# Minibinder substitutions against a bacterial plasmid stabilization protein

The target is a bacterial plasmid stabilization protein: MNNTTHYENVNFLRELAENLPRIMPSDNATRNAELLQRLANEELAQAEYEERVRAKVAIARADSRPGITTEQLRQQLQNRYQALRDDV

The starting minibinder is: SEFNMSEEDRKEEMKALEITIKSKFLKIAASAKSEEELVERLRNFAKFVEKTFGVSYDKVVAIMGEAAAGANPYLLRVVGRLN

A model of the two together, with the target as the first chain:
């Protein structure tokens, strides 16, 4: 995975989301800008997720360490996303 | 999702997309450290726009060419390599 590519895509989507309602203030423009911001946030989340996976693999390959638990990470993510239950 | 918009909304969205493509092109050009990096990043960006918005790769490259022509001959030559 290329983090530079993900972050460039995030920045583009956010810039477009800012430009759209400035050029054409409308209900459609506002809705589309919100969708673009959500897509940018998903792209960012994917980049951060891939970085965490890459780091976890590197730790496992470099060293035998006791106590690393995927379940604790998943629990933290589940707790964090609990407030978004009405999102698809 | 399918576009359910007026013709004027589509024109203004395309205009916003073109402006943002040109802005990103110039930012990539200002930050790339080599021609090889610049070409690779521009290709990846054009593919991303095509995948996300359905604007053909060739059309994205043409929009970049408009920005390059207003900037300098080196960037216009770089855009020529994207095909």
């Amino acid at each position: 995975m290329n983090n530079t590519t993900h972050y460039e895509n995030v920045n583009f989507l956010r810039e477009l989301a800012e430009n759209l309602p400035r050029i054409m203030p409308s209900d459609n423009a506002t809705r589309n800008a919100e969708l673009l911001q959500r897509l940018a946030n998903e792209e960012l989340a994917q980049a951060e997720y891939e970085e965490r996976v890459r780091a976890k693999v590197a730790i496992a390959r470099a060293d035998s360490r006791p106590g690393i638990t995927t379940e604790q990470l998943r629990q933290q993510l589940q707790n964090r996303y609990q407030a978004l239950r009405d999102d698809v | 999702s399918e576009f359910n918009m007026s013709e004027e909304d589509r024109k203004e969205e395309m205009k916003a997309l073109e402006i943002t493509i040109k802005s990103k092109f110039l930012k990539i050009a200002a930050s790339a450290k080599s021609e090889e990096e610049l070409v690779e990043r521009l290709r990846n960006f054009a593919k991303f726009v095509e995948k996300t918005f359905g604007v053909s790769y060739d059309k994205v490259v043409a929009i970049m060419g408009e920005a390059a022509a207003g900037a300098n001959p080196y960037l216009l030559r770089v855009v020529g390599r994207l095909n």

All structures and binding changes here are computed predictions, not laboratory measurements.

## Side chains of the binder's first two helices

T20W, in helix 1, ranks lower than the starting design, which serves as the parent. Binder Thr20 lies against target Phe12, Glu15 and Leu16 and hydrogen-bonds to Asn19. With tryptophan the binder cannot be placed reliably, perhaps because the indole is too bulky for this site.

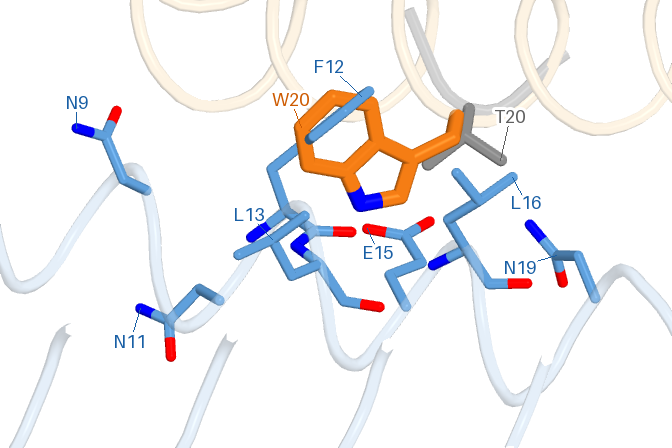
T20W overlaid on the parent's pose near target Phe12, Glu15, Leu16 and Asn19, with the old side chain gray, the new one orange and target residues blue. Each close-up shows one of several predicted models, with close polar atoms joined by dashes; some don't hold up in repeat predictions, and the text doesn't count them.

D9T leaves predicted binding unchanged. The helix 1 aspartate hydrogen-bonds to target Asn28, whereas threonine only grazes target Met24, so that bond appears dispensable.

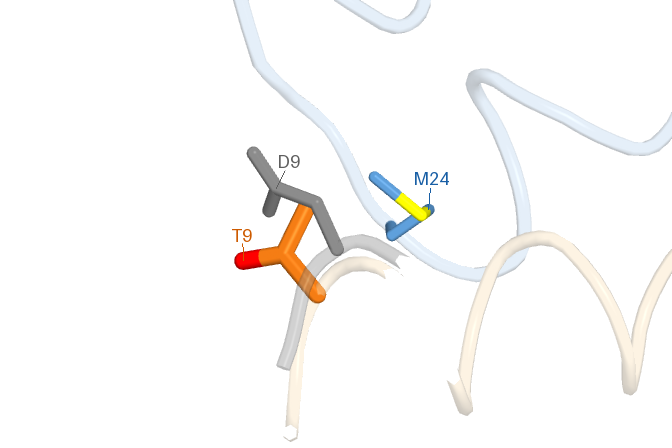
D9T beside target Met24, with the parent overlaid on the new pose.

With I19N+I21P, computed binding goes down. In the parent's helix 1, Ile19 brushes target Asn19 and Ile23, and Ile21 meets target Phe12. The candidate has no dependable predicted complex. Proline may disrupt the helix, though neither substitution is tested alone.

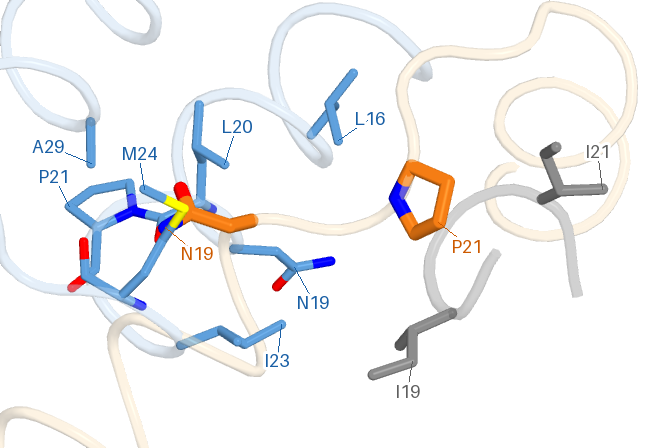
I19N+I21P on the parent's pose, near target Leu16, Asn19 and Ile23.

R41S+F53P, in helix 2, also ranks lower. Binder Arg41 forms a salt bridge with target Glu8, while binder Phe53 contacts target Phe12, Leu13, Leu16 and Leu36. The candidate's placement is uncertain, and the lost charge, the lost ring or a proline-distorted helix could each contribute.

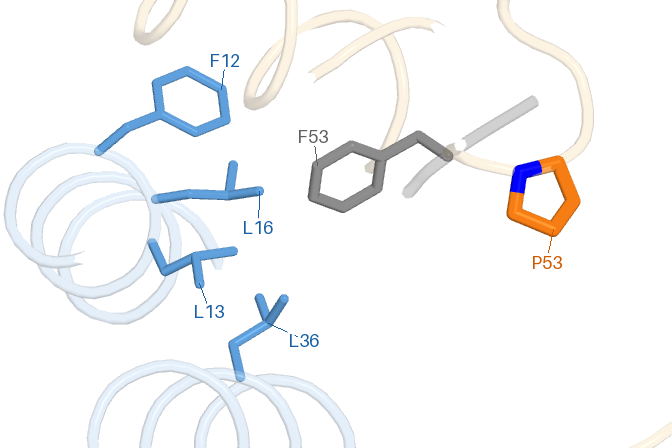
F53P on the parent's pose, with target Phe12, Leu13, Leu16 and Leu36.

T20A ranks level with the parent. Of threonine's partners, alanine keeps only target Phe12. Binder Ala16, Ile21 and Ser23 also lose their respective contacts with target Leu20, Phe12 and Glu15. The contacts do not explain why these losses are tolerated.

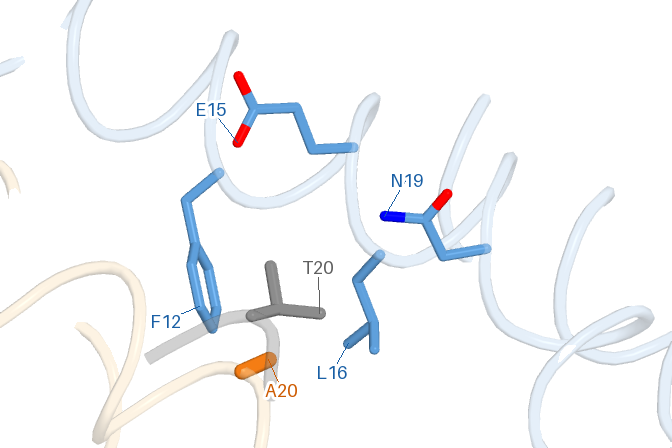
T20A with target Phe12, Glu15, Leu16 and Asn19.

Predicted binding is reduced by F48I. The helix 2 phenylalanine covers target Asn9, Phe12 and Leu13, and no trustworthy arrangement emerges with isoleucine. A shorter, branched side chain probably cannot span the surface that the flat ring does.

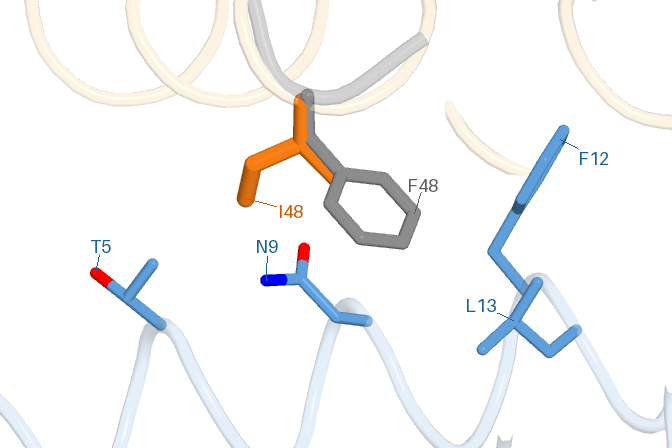
F48I on the parent's pose, near target Asn9, Phe12 and Leu13.

K24R ranks far higher and becomes the parent. The helix 1 lysine touches target Glu8 and Phe12 and hydrogen-bonds to the Glu8 backbone. With arginine the binder shifts, and the side chain lies against target Asn11 and Phe12 while forming a salt bridge with Glu15. The charge is the same, so the gain plausibly comes from arginine's reach and its broad guanidinium group, which pairs well with a carboxylate.

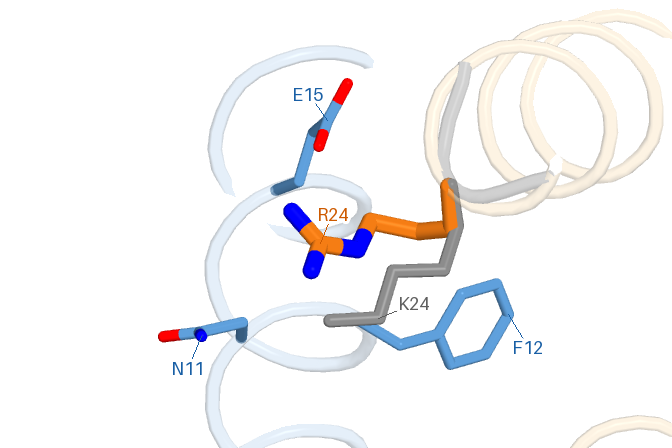
K24R with target Asn11, Phe12 and Glu15, the earlier binder overlaid on the new pose.

N44D makes no appreciable difference to computed binding. Both asparagine and aspartate at this helix 2 position only skim target Thr5. Elsewhere, binder Glu13 loses its contact with target Met24 and its hydrogen bond to target Asn32, apparently at little cost.

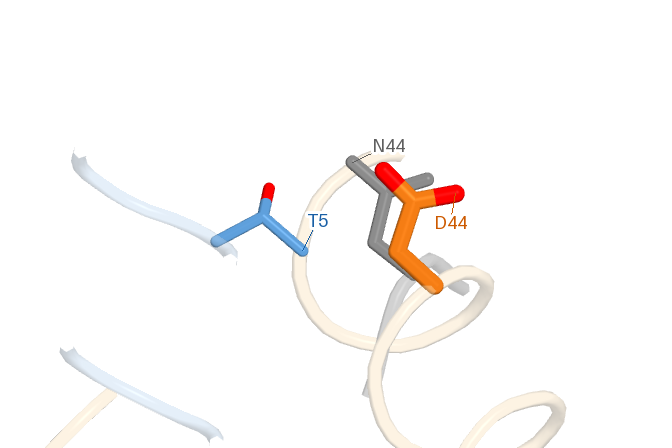
N44D beside target Thr5.

## Along helix 1

T20S ranks below the parent. Serine retains target Phe12 and Leu16 but gives up Glu15 and the hydrogen bond to Asn19. Binder Ala16 and Ser23 also disengage from target Leu20 and Glu15, respectively. Threonine's methyl group may help seat the helix, but alanine is tolerated in the earlier parent despite similar losses, so the explanation is incomplete.

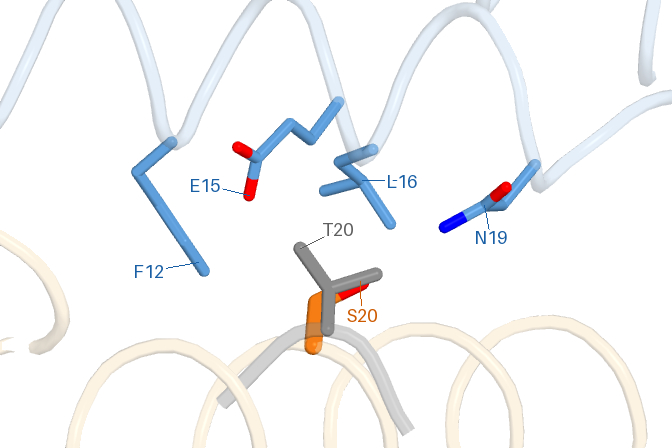
T20S with target Phe12, Glu15, Leu16 and Asn19.

Computed binding goes down sharply with N4V+I21Q. Binder Asn4 is in a loop without a consistent target partner, while binder Ile21 rests against target Phe12. The candidate cannot be docked with confidence. A polar amide beside that aromatic ring is a plausible cause, although the two substitutions are not separated.

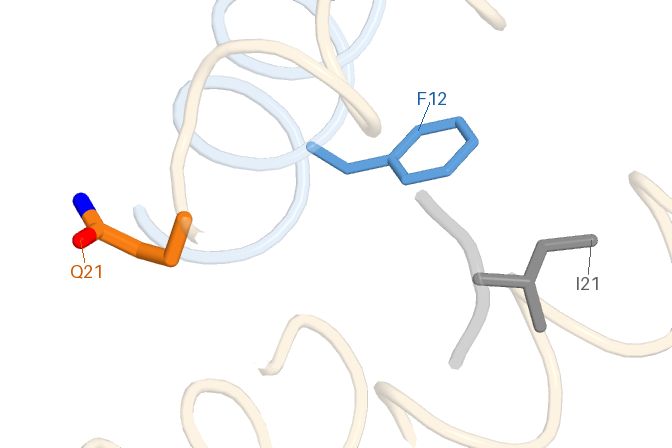
I21Q on the parent's pose, beside target Phe12.

T20H ranks far lower. Histidine still reaches target Phe12, Glu15 and Leu16 and hydrogen-bonds to Asn19. However, the binder moves, and its Asp9, Ala16 and Ser23 lose their respective contacts with target Met24, Leu20 and Glu15. The larger ring seems to keep its own partners at the expense of the rest of the helix.

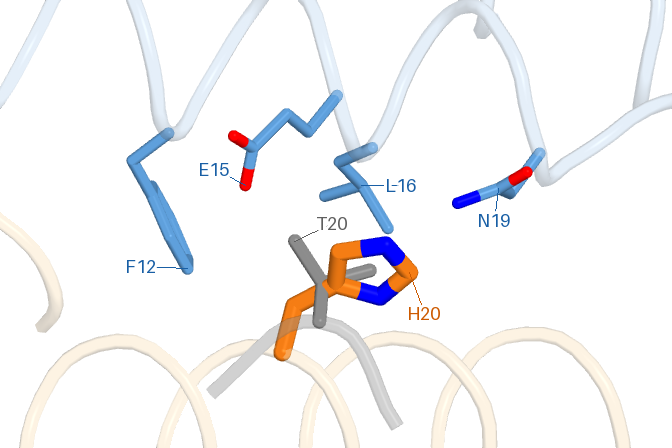
T20H among target Phe12, Glu15, Leu16 and Asn19.

E13F improves predicted binding and is carried forward. Glutamate lies against target Leu20 and Met24 and hydrogen-bonds to Asn32. Phenylalanine keeps only the two nonpolar partners, which likely suit a ring better than a charge. As the binder repositions, its Asp9 gains a hydrogen bond to target Asn28 and its Ala16 reaches target Ile23, while its Ile21 leaves target Phe12.

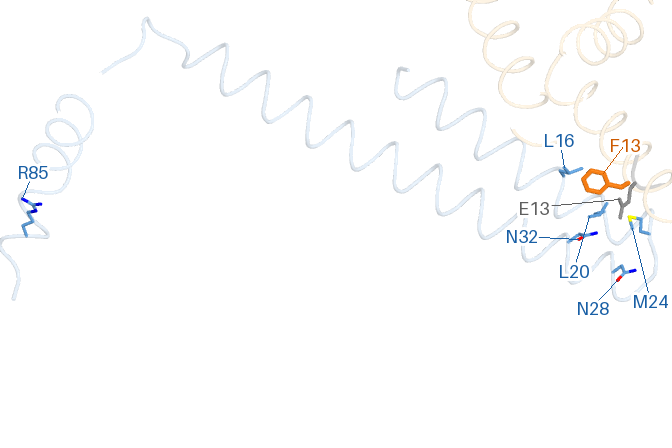
E13F with target Leu20, Met24, Asn28 and Asn32.

## The nonpolar patches at target Phe12 and Ile23

E12D+F53L ranks higher and becomes the parent. In helix 1, Glu12 touches target Met24, and the shorter aspartate adds target Ile23. In helix 2, leucine keeps target Phe12 but loses Leu13, Leu16 and Leu36. Binder Phe13 also loses target Met24. This candidate alone cannot show which substitution helps.

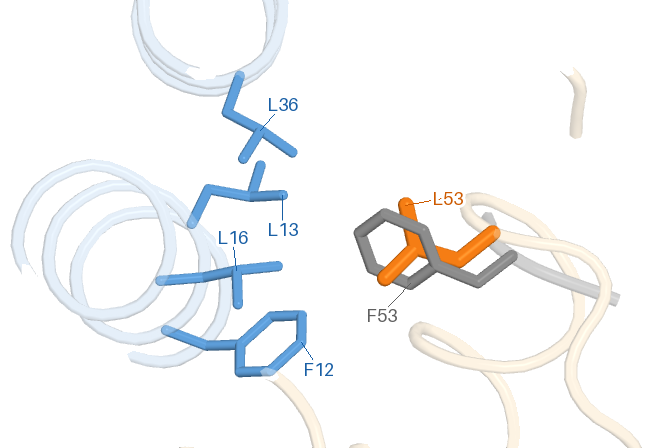
F53L with target Phe12, Leu13, Leu16 and Leu36.

The reversal L53F leaves computed binding about the same, so leucine stays. The restored ring regains target Leu13, Leu16 and Leu36 without benefit. This points to E12D as the likelier source of the preceding gain.

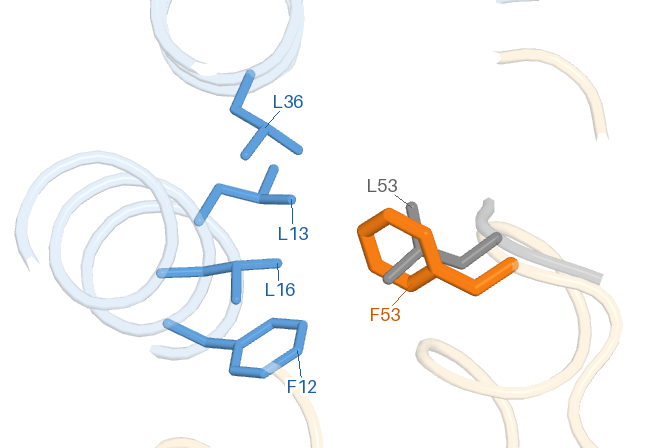
L53F with target Phe12, Leu13, Leu16 and Leu36.

K15R, in helix 1, ranks alongside the parent. Either side chain leans on target Ile23, presumably through its hydrocarbon stem, and binder Phe13 recovers target Met24. Unlike the arginine at binder position 24, this one gains no salt bridge.

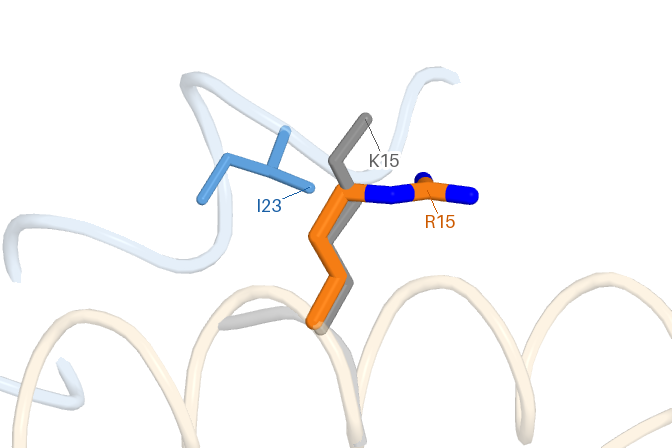
K15R beside target Ile23.

Predicted binding is unchanged by F45W+F48Y in helix 2. Tryptophan preserves the contact with target Phe12, while tyrosine loses Phe12 but keeps target Asn9, Leu13 and Glu43. Binder Arg24 adds packing against target Asn11 and Glu15, and binder Arg41 against target Thr4. Other aromatic rings thus seem acceptable, at least in this combination.

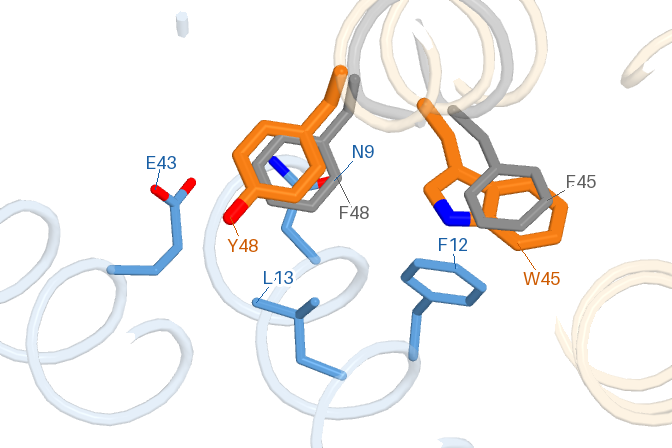
F45W+F48Y with target Asn9, Phe12, Leu13 and Glu43.

L53F+G70K also ties with the parent. Phenylalanine extends beyond target Phe12 to Leu13, Leu16, Leu36 and Tyr81, again with no advantage. Binder position 70, in helix 3, has no lasting target contact as either glycine or lysine.

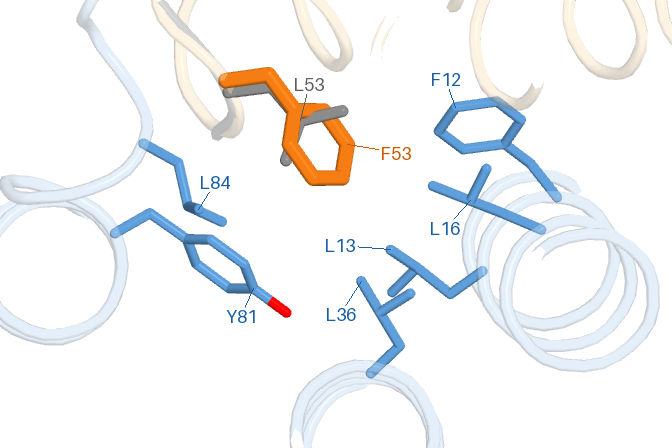
L53F near target Phe12, Leu36 and Tyr81, with the parent overlaid on the new pose.

## The binder's N-terminal loop and the polar end of helix 1

With F3H, computed binding holds steady. The loop phenylalanine sits against target Asn32, Leu35 and Leu36, whereas histidine finds no stable partner. This suggests that the loop's packing contributes little.

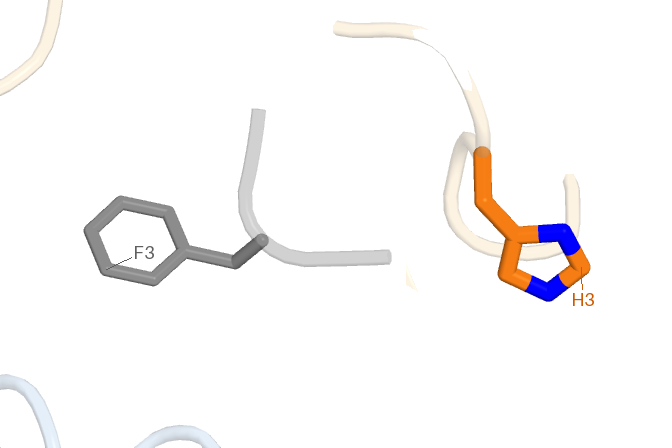
F3H, with the parent overlaid on the new pose and no target residue close enough to draw.

S23R+K27N reduces predicted binding. In the parent, both positions engage target Glu15, Ser23 through a hydrogen bond and Lys27 through a salt bridge. The new arginine contacts that glutamate and forms its own salt bridge, but the asparagine has no regular partner. One relocated bridge may not replace the original pair of interactions, though the individual effects are unresolved.

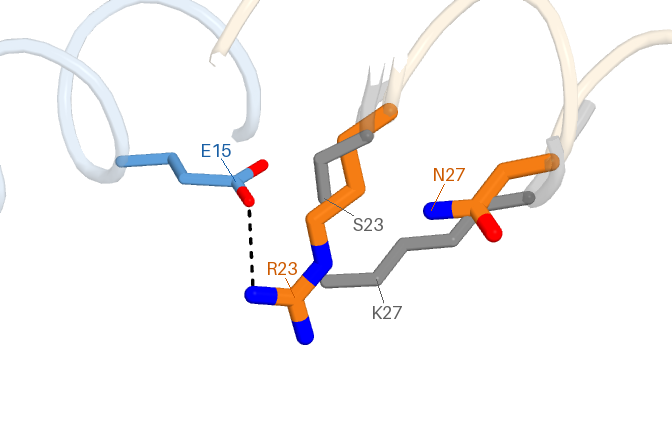
S23R+K27N around target Glu15.

## The whole interface

The best design carries E12D+E13F+K24R+F53L, ranks far above the start and has a confidently predicted interface: SEFNMSEEDRKDFMKALEITIKSRFLKIAASAKSEEELVERLRNFAKFVEKTLGVSYDKVVAIMGEAAAGANPYLLRVVGRLN

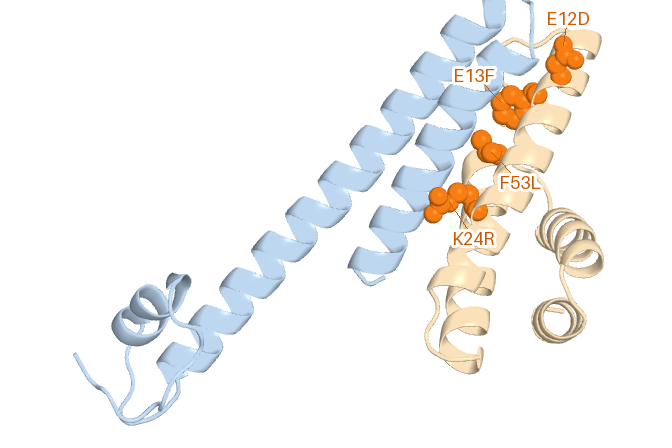
The final complex, with the target pale blue, the binder pale orange and side chains that differ from the start as orange spheres.

The predictions favor a binder that surrounds target Phe12 with nonpolar groups and offers target Glu15 complementary partners. Binder Leu17, Phe45, Phe48, Val49 and Leu53 supply the packing, with an aromatic ring preferred at 48 and either leucine or phenylalanine accepted at 53. Binder Arg24, which brings the largest predicted gain, meets both target residues and is joined at Glu15 by binder Ser23 and Lys27.

Binder position 20 appears to need a compact side chain: threonine is retained, alanine is tolerated in the starting design, and serine ranks lower in a later parent. Toward target Leu20, Ile23 and Met24, the predictions favor binder Phe13 and probably Asp12. They disfavor bulky rings at binder position 20 and, on the evidence of paired substitutions only, prolines in the interface helices, glutamine at 21 and replacing Ser23 and Lys27 together.